# Substitutions in a minibinder for an MbtH family protein

How do you grip a surface that mixes exposed tryptophans and aliphatic side chains with acidic residues? Greasy groups favor burial, while carboxylates need water or a polar partner. This site on a bacterial MbtH family protein poses that problem for a 91-residue minibinder.

Target sequence: MSTEAQYQVVVNDEEQHALWPAGTPVPAGWRAEGFSGGEEECTAHVDQVWPDIRPLSLRRRLSC

Starting binder: SGKARAVIPMMDDNGTPMVMVVRRKPGSPTEWKPAYARLLFPGESLDDVVRKVSRRYGVSPDLIEVIDYVIGFVDNPKQLELLRRLKAIAQ

Predicted structure:
């Protein structure tokens, strides 16, 4: 028997987003973003919601 | 098509490696945005994940431009070394 592989989107305090297996404890420093699904669905979600690869802390430092 | 994208290693705040696919940001000639990213799952190596992602999402001729873009904001010494090595290989 196999369970269909599903992913969840996880996010950190720098607003980086990533795929992680559903049902697997989320790594330290990351939290469940709230979206889950198949790989393609999660990929499309990340593409929609994460517009800037620069970490949030860097963006704050550039505010001078 | 003319869409540029690249597969690059990145790290989170804790130094955990991740793999990212970036593409040219719509409406910008110089900026890149994430199109996909994943952490390394338990038991995976960074090299294996980069190969899997590159096979699935393709390899960009603009890799050097993307590496230079990312190097401009990375502070992690291990990530910088990895990106510099990748740039040297790609040239």

Every verdict on binding comes from scoring a predicted complex, so structures and outcomes alike are computed, not measured. A script picks the substitutions, and each mutant is built on and compared with the incumbent, the best design so far.

Initially, the binder's third strand makes backbone hydrogen bonds with target Leu19, and its second helix rests against target Ile53.

## L39P and F41K

Problem: What happens with proline in the third strand and lysine in the following loop?

Solution: Predicted affinity decreases sharply. Binder Leu39 ordinarily nestles among target Ala18, Trp20, Pro27 and Trp30, while binder Phe41 meets target Tyr7, Trp20 and Pro21. The mutant has no reliable placement. Proline may disrupt strand pairing, but the substitutions cannot be judged separately.

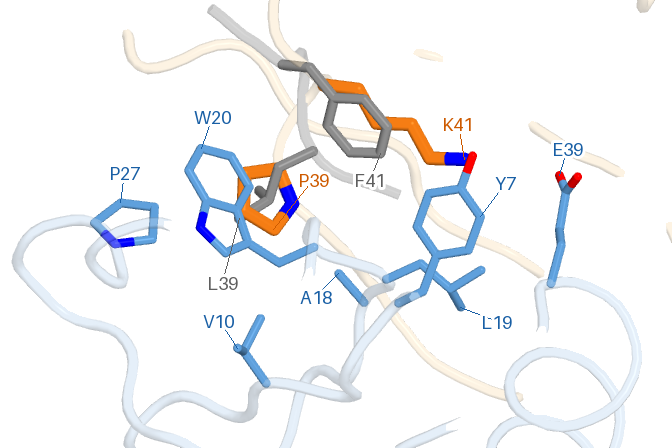
L39P and F41K overlaid on the earlier pose near target Tyr7, Leu19 and Trp20, with old side chains gray, new ones orange and target residues blue. In every panel, a dashed line is a polar contact in that particular model; the text counts only contacts that most of the models share.

## V74S and N76D

Problem: Do serine and aspartate matter in the loop after the second helix?

Solution: Predicted affinity increases, and this mutant becomes the incumbent. Neither position touches the target consistently, before or after. Binder Met11 gains a backbone hydrogen bond to target Gln16, while binder Leu39 loses its bond to target Leu19. That trade does not clearly explain the gain.

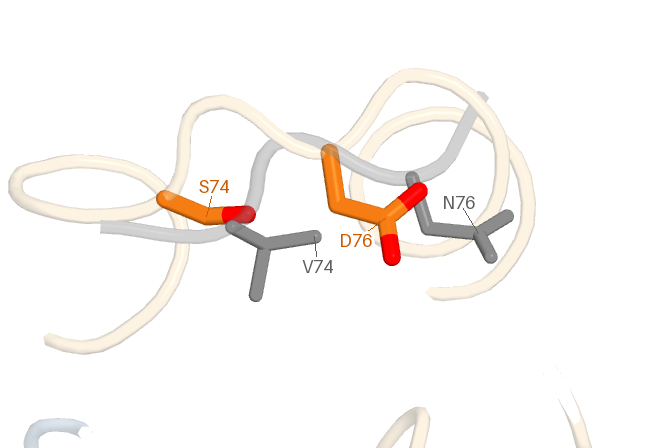
V74S and N76D, with no target residue close enough to draw.

## D12H and L39F

Problem: Can histidine and phenylalanine rings fit beside target Trp30?

Solution: The pair is predicted to be strongly deleterious. Binder Asp12, in the first strand, hydrogen-bonds to that tryptophan, and binder Leu39 lies against it. Larger side chains may crowd the area, though no trustworthy pose emerges to confirm it.

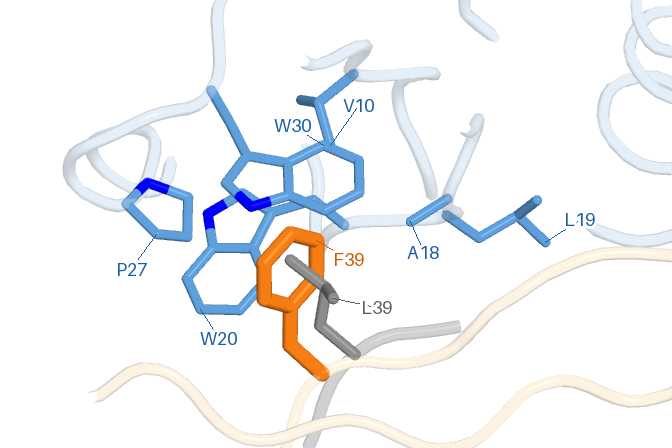
L39F near target Ala18, Trp20, Pro27 and Trp30.

## A37L and L39K

Problem: How does the third strand take added bulk and a positive charge?

Solution: A large decrease in predicted affinity follows, and the binding mode becomes uncertain. Binder Ala37 normally pairs its backbone with target Leu19. Leucine could strain that fit, while lysine at 39 would bring charge into a hydrophobic patch.

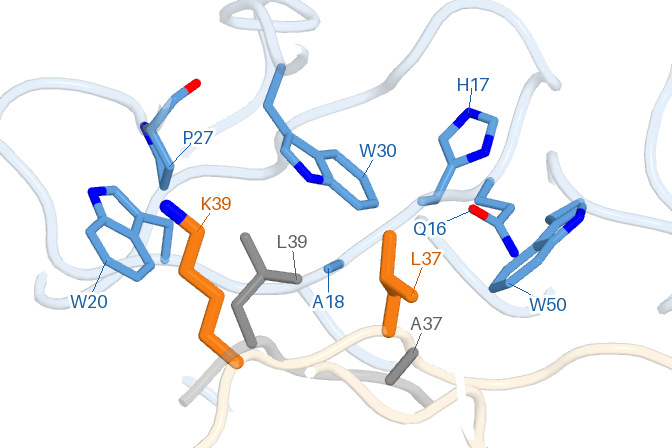
A37L and L39K overlaid on the earlier pose near target Ala18, Trp20, Trp30 and Trp50.

## A35G and R38K

Problem: What comes of removing a methyl group and swapping basic residues in the same strand?

Solution: Predicted affinity falls steeply, leaving no dependable pose. Binder Ala35 only grazes target Thr43 and Asp47, as binder Arg38 does target Ala18 and Leu19, so contacts explain little. Glycine may loosen the strand.

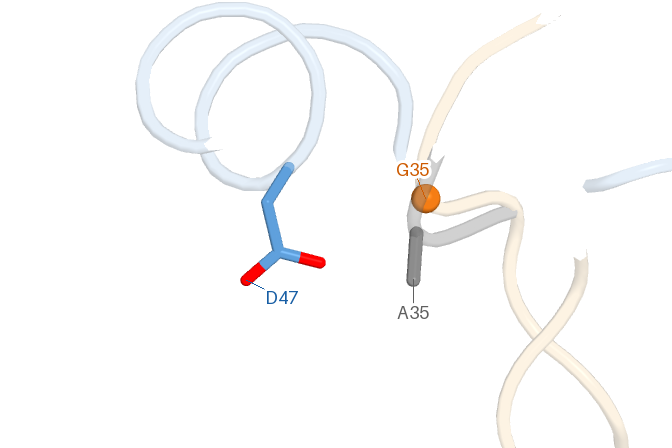
A35G beside target Asp47.

## R23E and A37L

Problem: What if a second-strand charge reversal accompanies leucine at 37?

Solution: This mutant is predicted to be highly deleterious. Binder Arg23 forms a salt bridge with target Asp47, whereas glutamate finds no lasting partner. Binder Leu37 touches target Gln16 and Trp30 but lacks alanine's backbone bond to target Leu19, and the binder shifts. Either loss could matter.

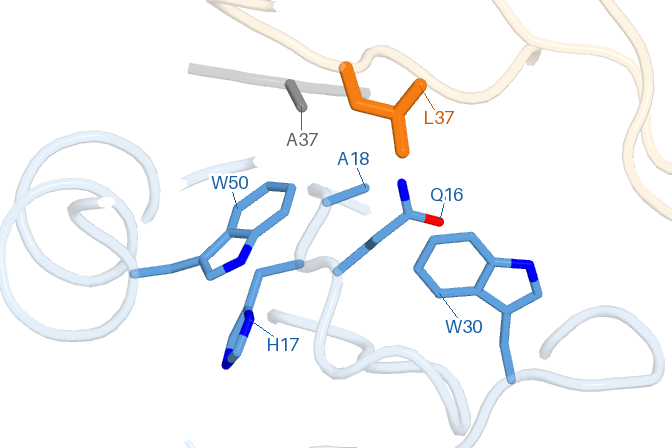
A37L near target Gln16, Ala18 and Trp30.

## D12K and L39G

Problem: How do lysine at 12 and glycine at 39 fare?

Solution: Computed affinity decreases greatly, and the binder cannot be placed with confidence. Lysine's side chain cannot accept a hydrogen bond from target Trp30 as aspartate can, and glycine would leave the neighboring hydrophobic patch uncovered.

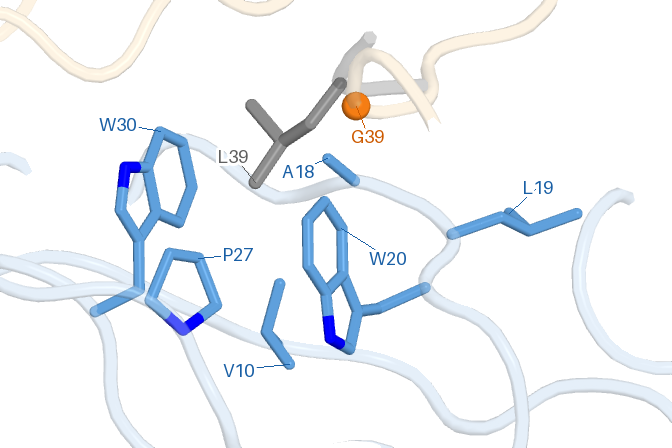
L39G near target Ala18, Trp20 and Trp30.

## P61K

Problem: Does replacing a loop proline with lysine make a difference?

Solution: The substitution is predicted to be beneficial and joins the incumbent. Neither residue has a stable target contact. Elsewhere, binder Lys25 gains a salt bridge with target Asp52, albeit near target Arg54, and binder Leu39 recovers its backbone bond to target Leu19. The benefit is presumably indirect.

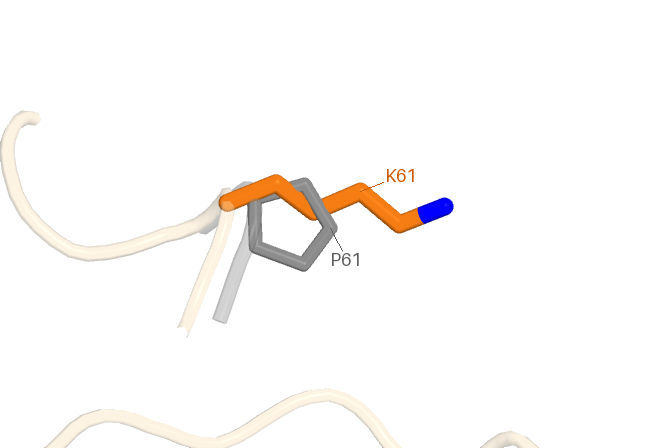
P61K, with no target residue within drawing distance.

## N14Y and L39V

Problem: What about a loop tyrosine together with a shorter branched residue at 39?

Solution: Predicted affinity drops far below the incumbent's, with no convincing pose. Binder Asn14 had hydrogen-bonded to the backbone of target Ala28. Tyrosine may forfeit that bond, and valine may fall short of the tryptophans that leucine reaches.

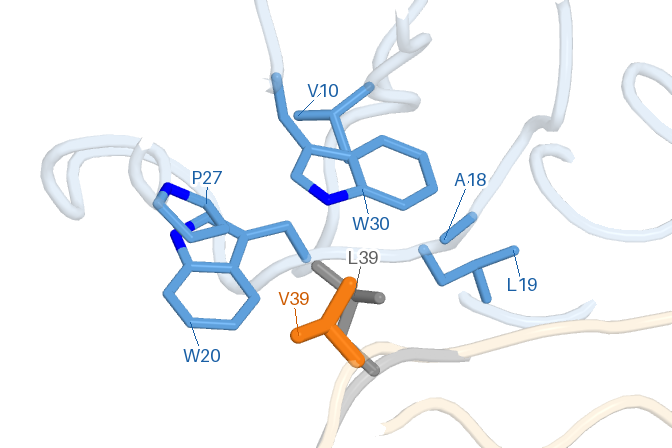
L39V near target Trp20, Pro27 and Trp30.

## M11Q and M18Y

Problem: Can glutamine and tyrosine replace methionines in the first and second strands?

Solution: Together they are predicted to be very deleterious. Binder position 11 loses its backbone bond to target Gln16. Binder Tyr18 bonds to that glutamine instead, giving up methionine's contact with target Trp30. The new polar contact apparently fails to repay the losses.

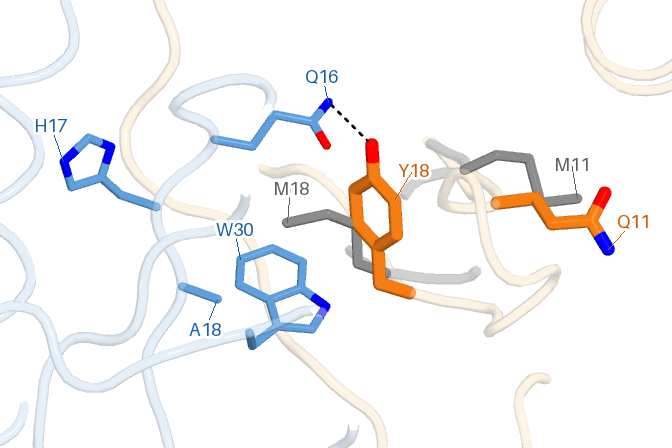
M11Q and M18Y near target Gln16 and Trp30.

## P42I

Problem: What does isoleucine do in the loop beyond the third strand?

Solution: It greatly decreases predicted affinity. Binder Pro42 merely brushes target Trp20, and isoleucine makes no persistent contact. Binder Asp13 and Tyr36 also lose packing against target Asn12 and Leu19, respectively. Proline's rigidity may hold the loop in a useful shape.

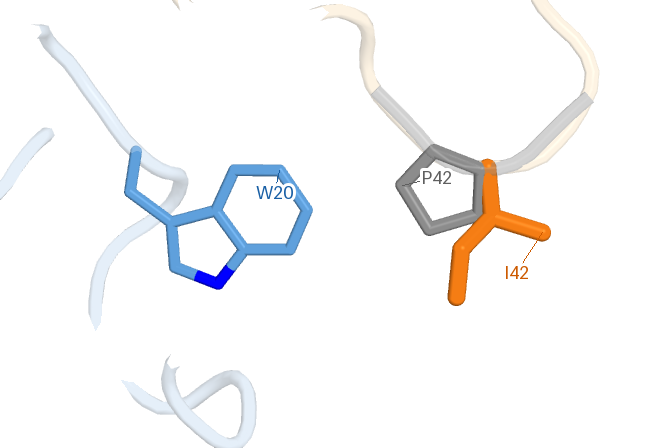
P42I beside target Trp20.

## F41K and F73P

Problem: What follows when two phenylalanines become lysine and proline?

Solution: Modelled affinity decreases markedly. Binder Phe41 covers target Tyr7, Leu19, Trp20 and Pro21, of which lysine keeps only Pro21. In the second helix, binder Phe73 lies against target Ile53, Arg54, Pro55 and Leu58. Proline loses all of these and may distort the helix too.

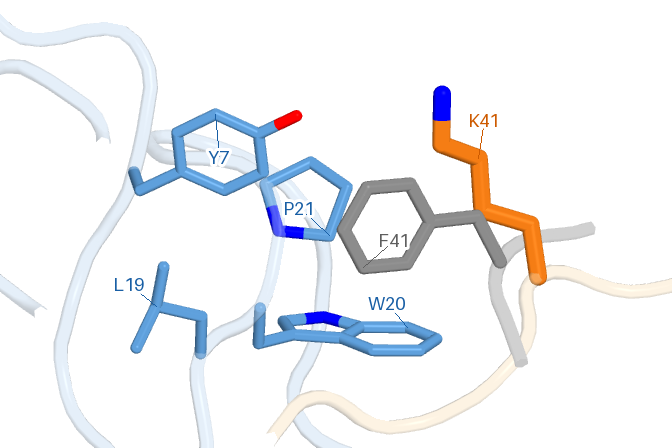
F41K near target Tyr7, Leu19, Trp20 and Pro21.

## K25L and W32F

Problem: How do a loop leucine and a smaller third-strand aromatic perform?

Solution: The predicted effect is strongly deleterious. Binder position 25 trades its salt bridge with target Asp52 for a glancing touch on target Pro51. Either ring at binder position 32 only skims the target. The lost bridge may contribute, as may binder Met11's lost bond to target Gln16.

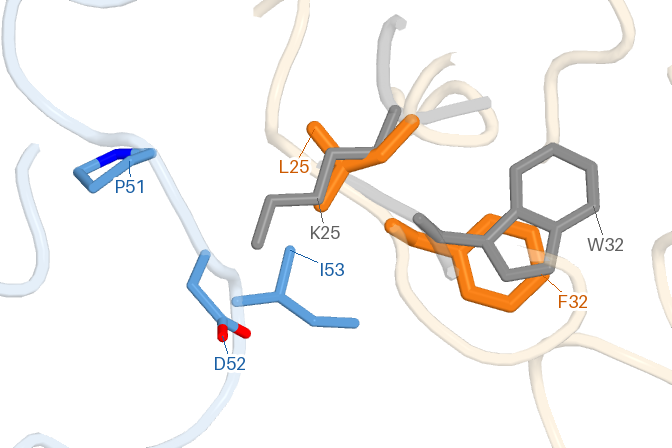
K25L and W32F near target Pro51, Asp52 and Ile53.

## L39P and D76H

Problem: What does proline at 39 do alongside a loop histidine?

Solution: Predicted affinity plunges, and no credible pose remains. Binder Asp76 has no regular target partner, so suspicion falls on losing binder Leu39, with its hydrophobic contacts and backbone bond. An indirect effect of histidine remains possible.

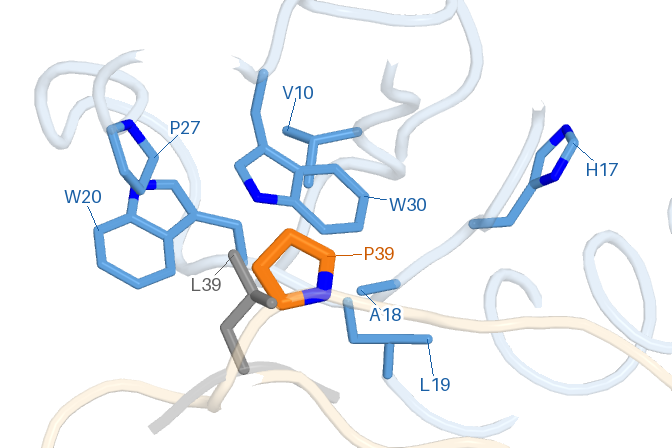
L39P overlaid on the earlier pose near target Leu19, Trp20 and Trp30.

## R23N and R38Y

Problem: Can neutral residues stand in for two strand arginines?

Solution: Expected affinity decreases heavily, and the docking is uncertain. Asparagine cannot reproduce binder Arg23's salt bridge with target Asp47, a plausible cost. Binder Arg38 has little contact to lose, and tyrosine's contribution is unknown.

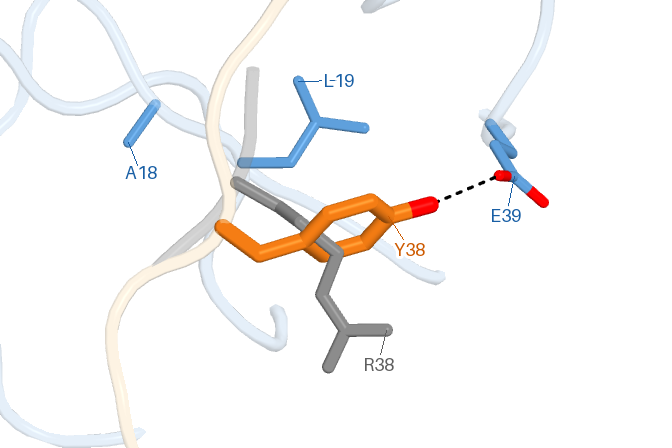
R38Y near target Ala18, Leu19 and Glu39.

## R38L and F41K

Problem: What if strand position 38 turns hydrophobic while loop position 41 turns basic?

Solution: Predicted affinity increases, and both substitutions enter the incumbent. Binder Leu38 settles against target Leu19, which arginine hardly reached. Binder Lys41 retains target Trp20 and Pro21 but releases Tyr7 and Leu19.

Binder Ala35 gains a backbone bond with target Asp47, and binder Val22 meets target Ile53. The binder's Lys25 salt bridge and Leu39 backbone bond disappear, suggesting that neither is essential.

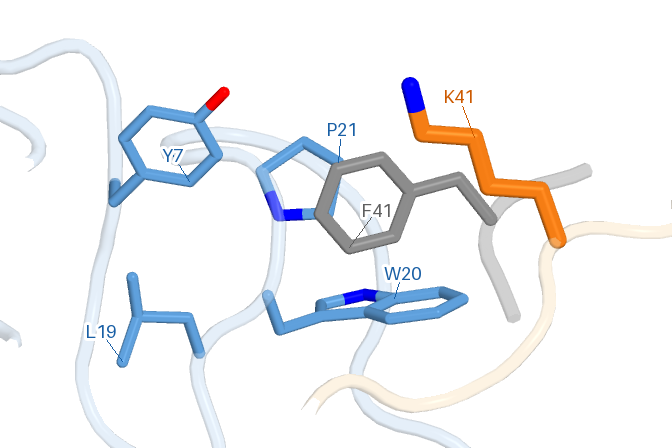
F41K beside target Tyr7, Leu19, Trp20 and Pro21.

## L39P and F73P

Problem: How does the binder respond to prolines in both strand and helix?

Solution: The combination is predicted to be severely deleterious, with no reliable pose. It removes binder Leu39 from the patch around target Trp20 and binder Phe73 from the one around target Ile53. Both packing and backbone shape probably suffer.

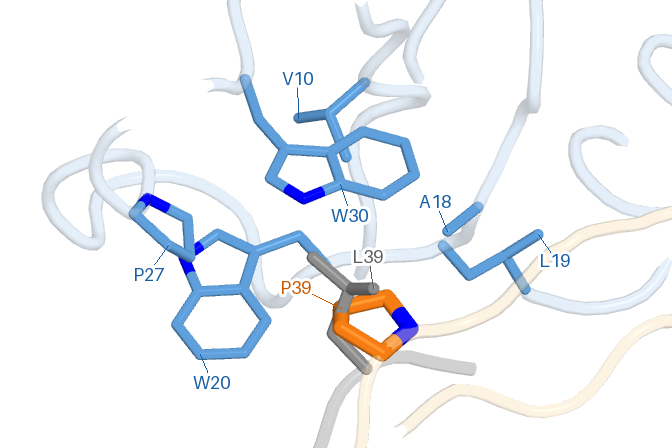
L39P overlaid on the earlier pose near target Ala18, Trp20 and Trp30.

## Y69I and F73M

Problem: Can nonaromatic hydrophobic residues replace these rings on the second helix?

Solution: Computed affinity decreases sharply, and the mutant's placement is unresolved. Binder Tyr69 and Phe73 both press against target Ile53 in the incumbent. Broad rings may cover it better than isoleucine and methionine can.

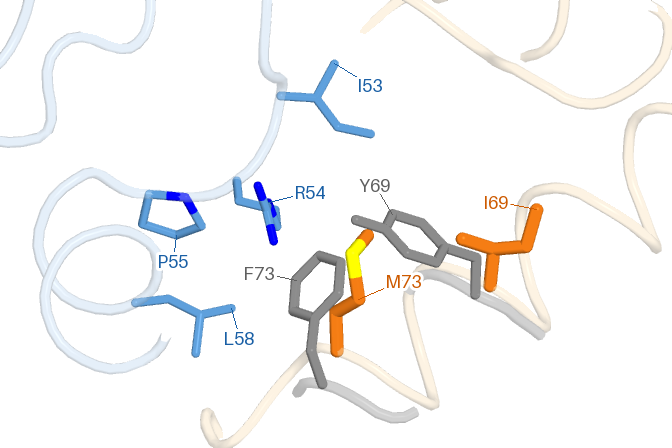
Y69I and F73M near target Ile53, Arg54, Pro55 and Leu58.

## L38R

Problem: What happens when arginine returns to 38 while binder Lys41 stays?

Solution: Predicted affinity decreases, so the incumbent stands. Packing against target Leu19 fades to a light touch, and binder Ala35 loses its backbone bond with target Asp47. This reversal isolates a predicted benefit of leucine, but leaves open whether lysine at 41 helps.

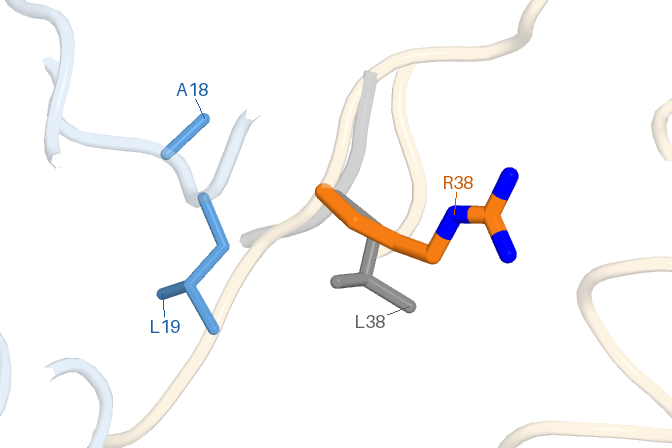
L38R beside target Ala18 and Leu19.

## What this target wants

The best design carries R38L, F41K, P61K, V74S and N76D. Its modelled interface is confident, and its predicted affinity is far above that of the start.

Final binder: SGKARAVIPMMDDNGTPMVMVVRRKPGSPTEWKPAYALLLKPGESLDDVVRKVSRRYGVSKDLIEVIDYVIGFSDDPKQLELLRRLKAIAQ

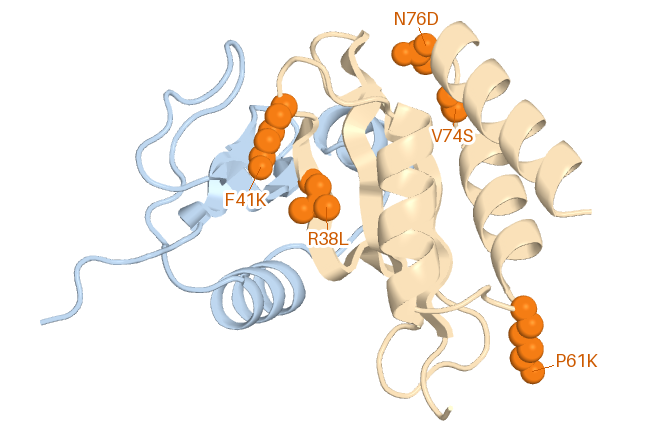
The final complex, with the target pale blue, the binder pale orange and side chains that differ from the start as orange spheres.

The predictions favor a third strand that pairs with target Leu19 through a small binder Ala37, followed by leucines at 38 and 39. The first leucine covers target Leu19, and the second fits among target Ala18, Trp20, Pro27 and Trp30. They also favor aromatics at binder positions 69 and 73, against target Ile53, and methionine at 18, against target Trp30.

Around these hydrophobic contacts, the preferred design keeps polar partners: binder Arg23 and Lys33 for target Asp47, and binder Asp12 for target Trp30. Binder position 41 can accept lysine, and loop substitutions outside the interface can increase predicted affinity.

The predictions argue against prolines in the contacting strand or helix, removing the positive charge at binder position 23, and swapping binder Pro42 for isoleucine. Every mutant lacking binder Leu39 fares far worse, though each carries a second substitution. Only the preferences at binder positions 38, 42 and 61 rest on single substitutions; the others are inferred from pairs and modelled contacts.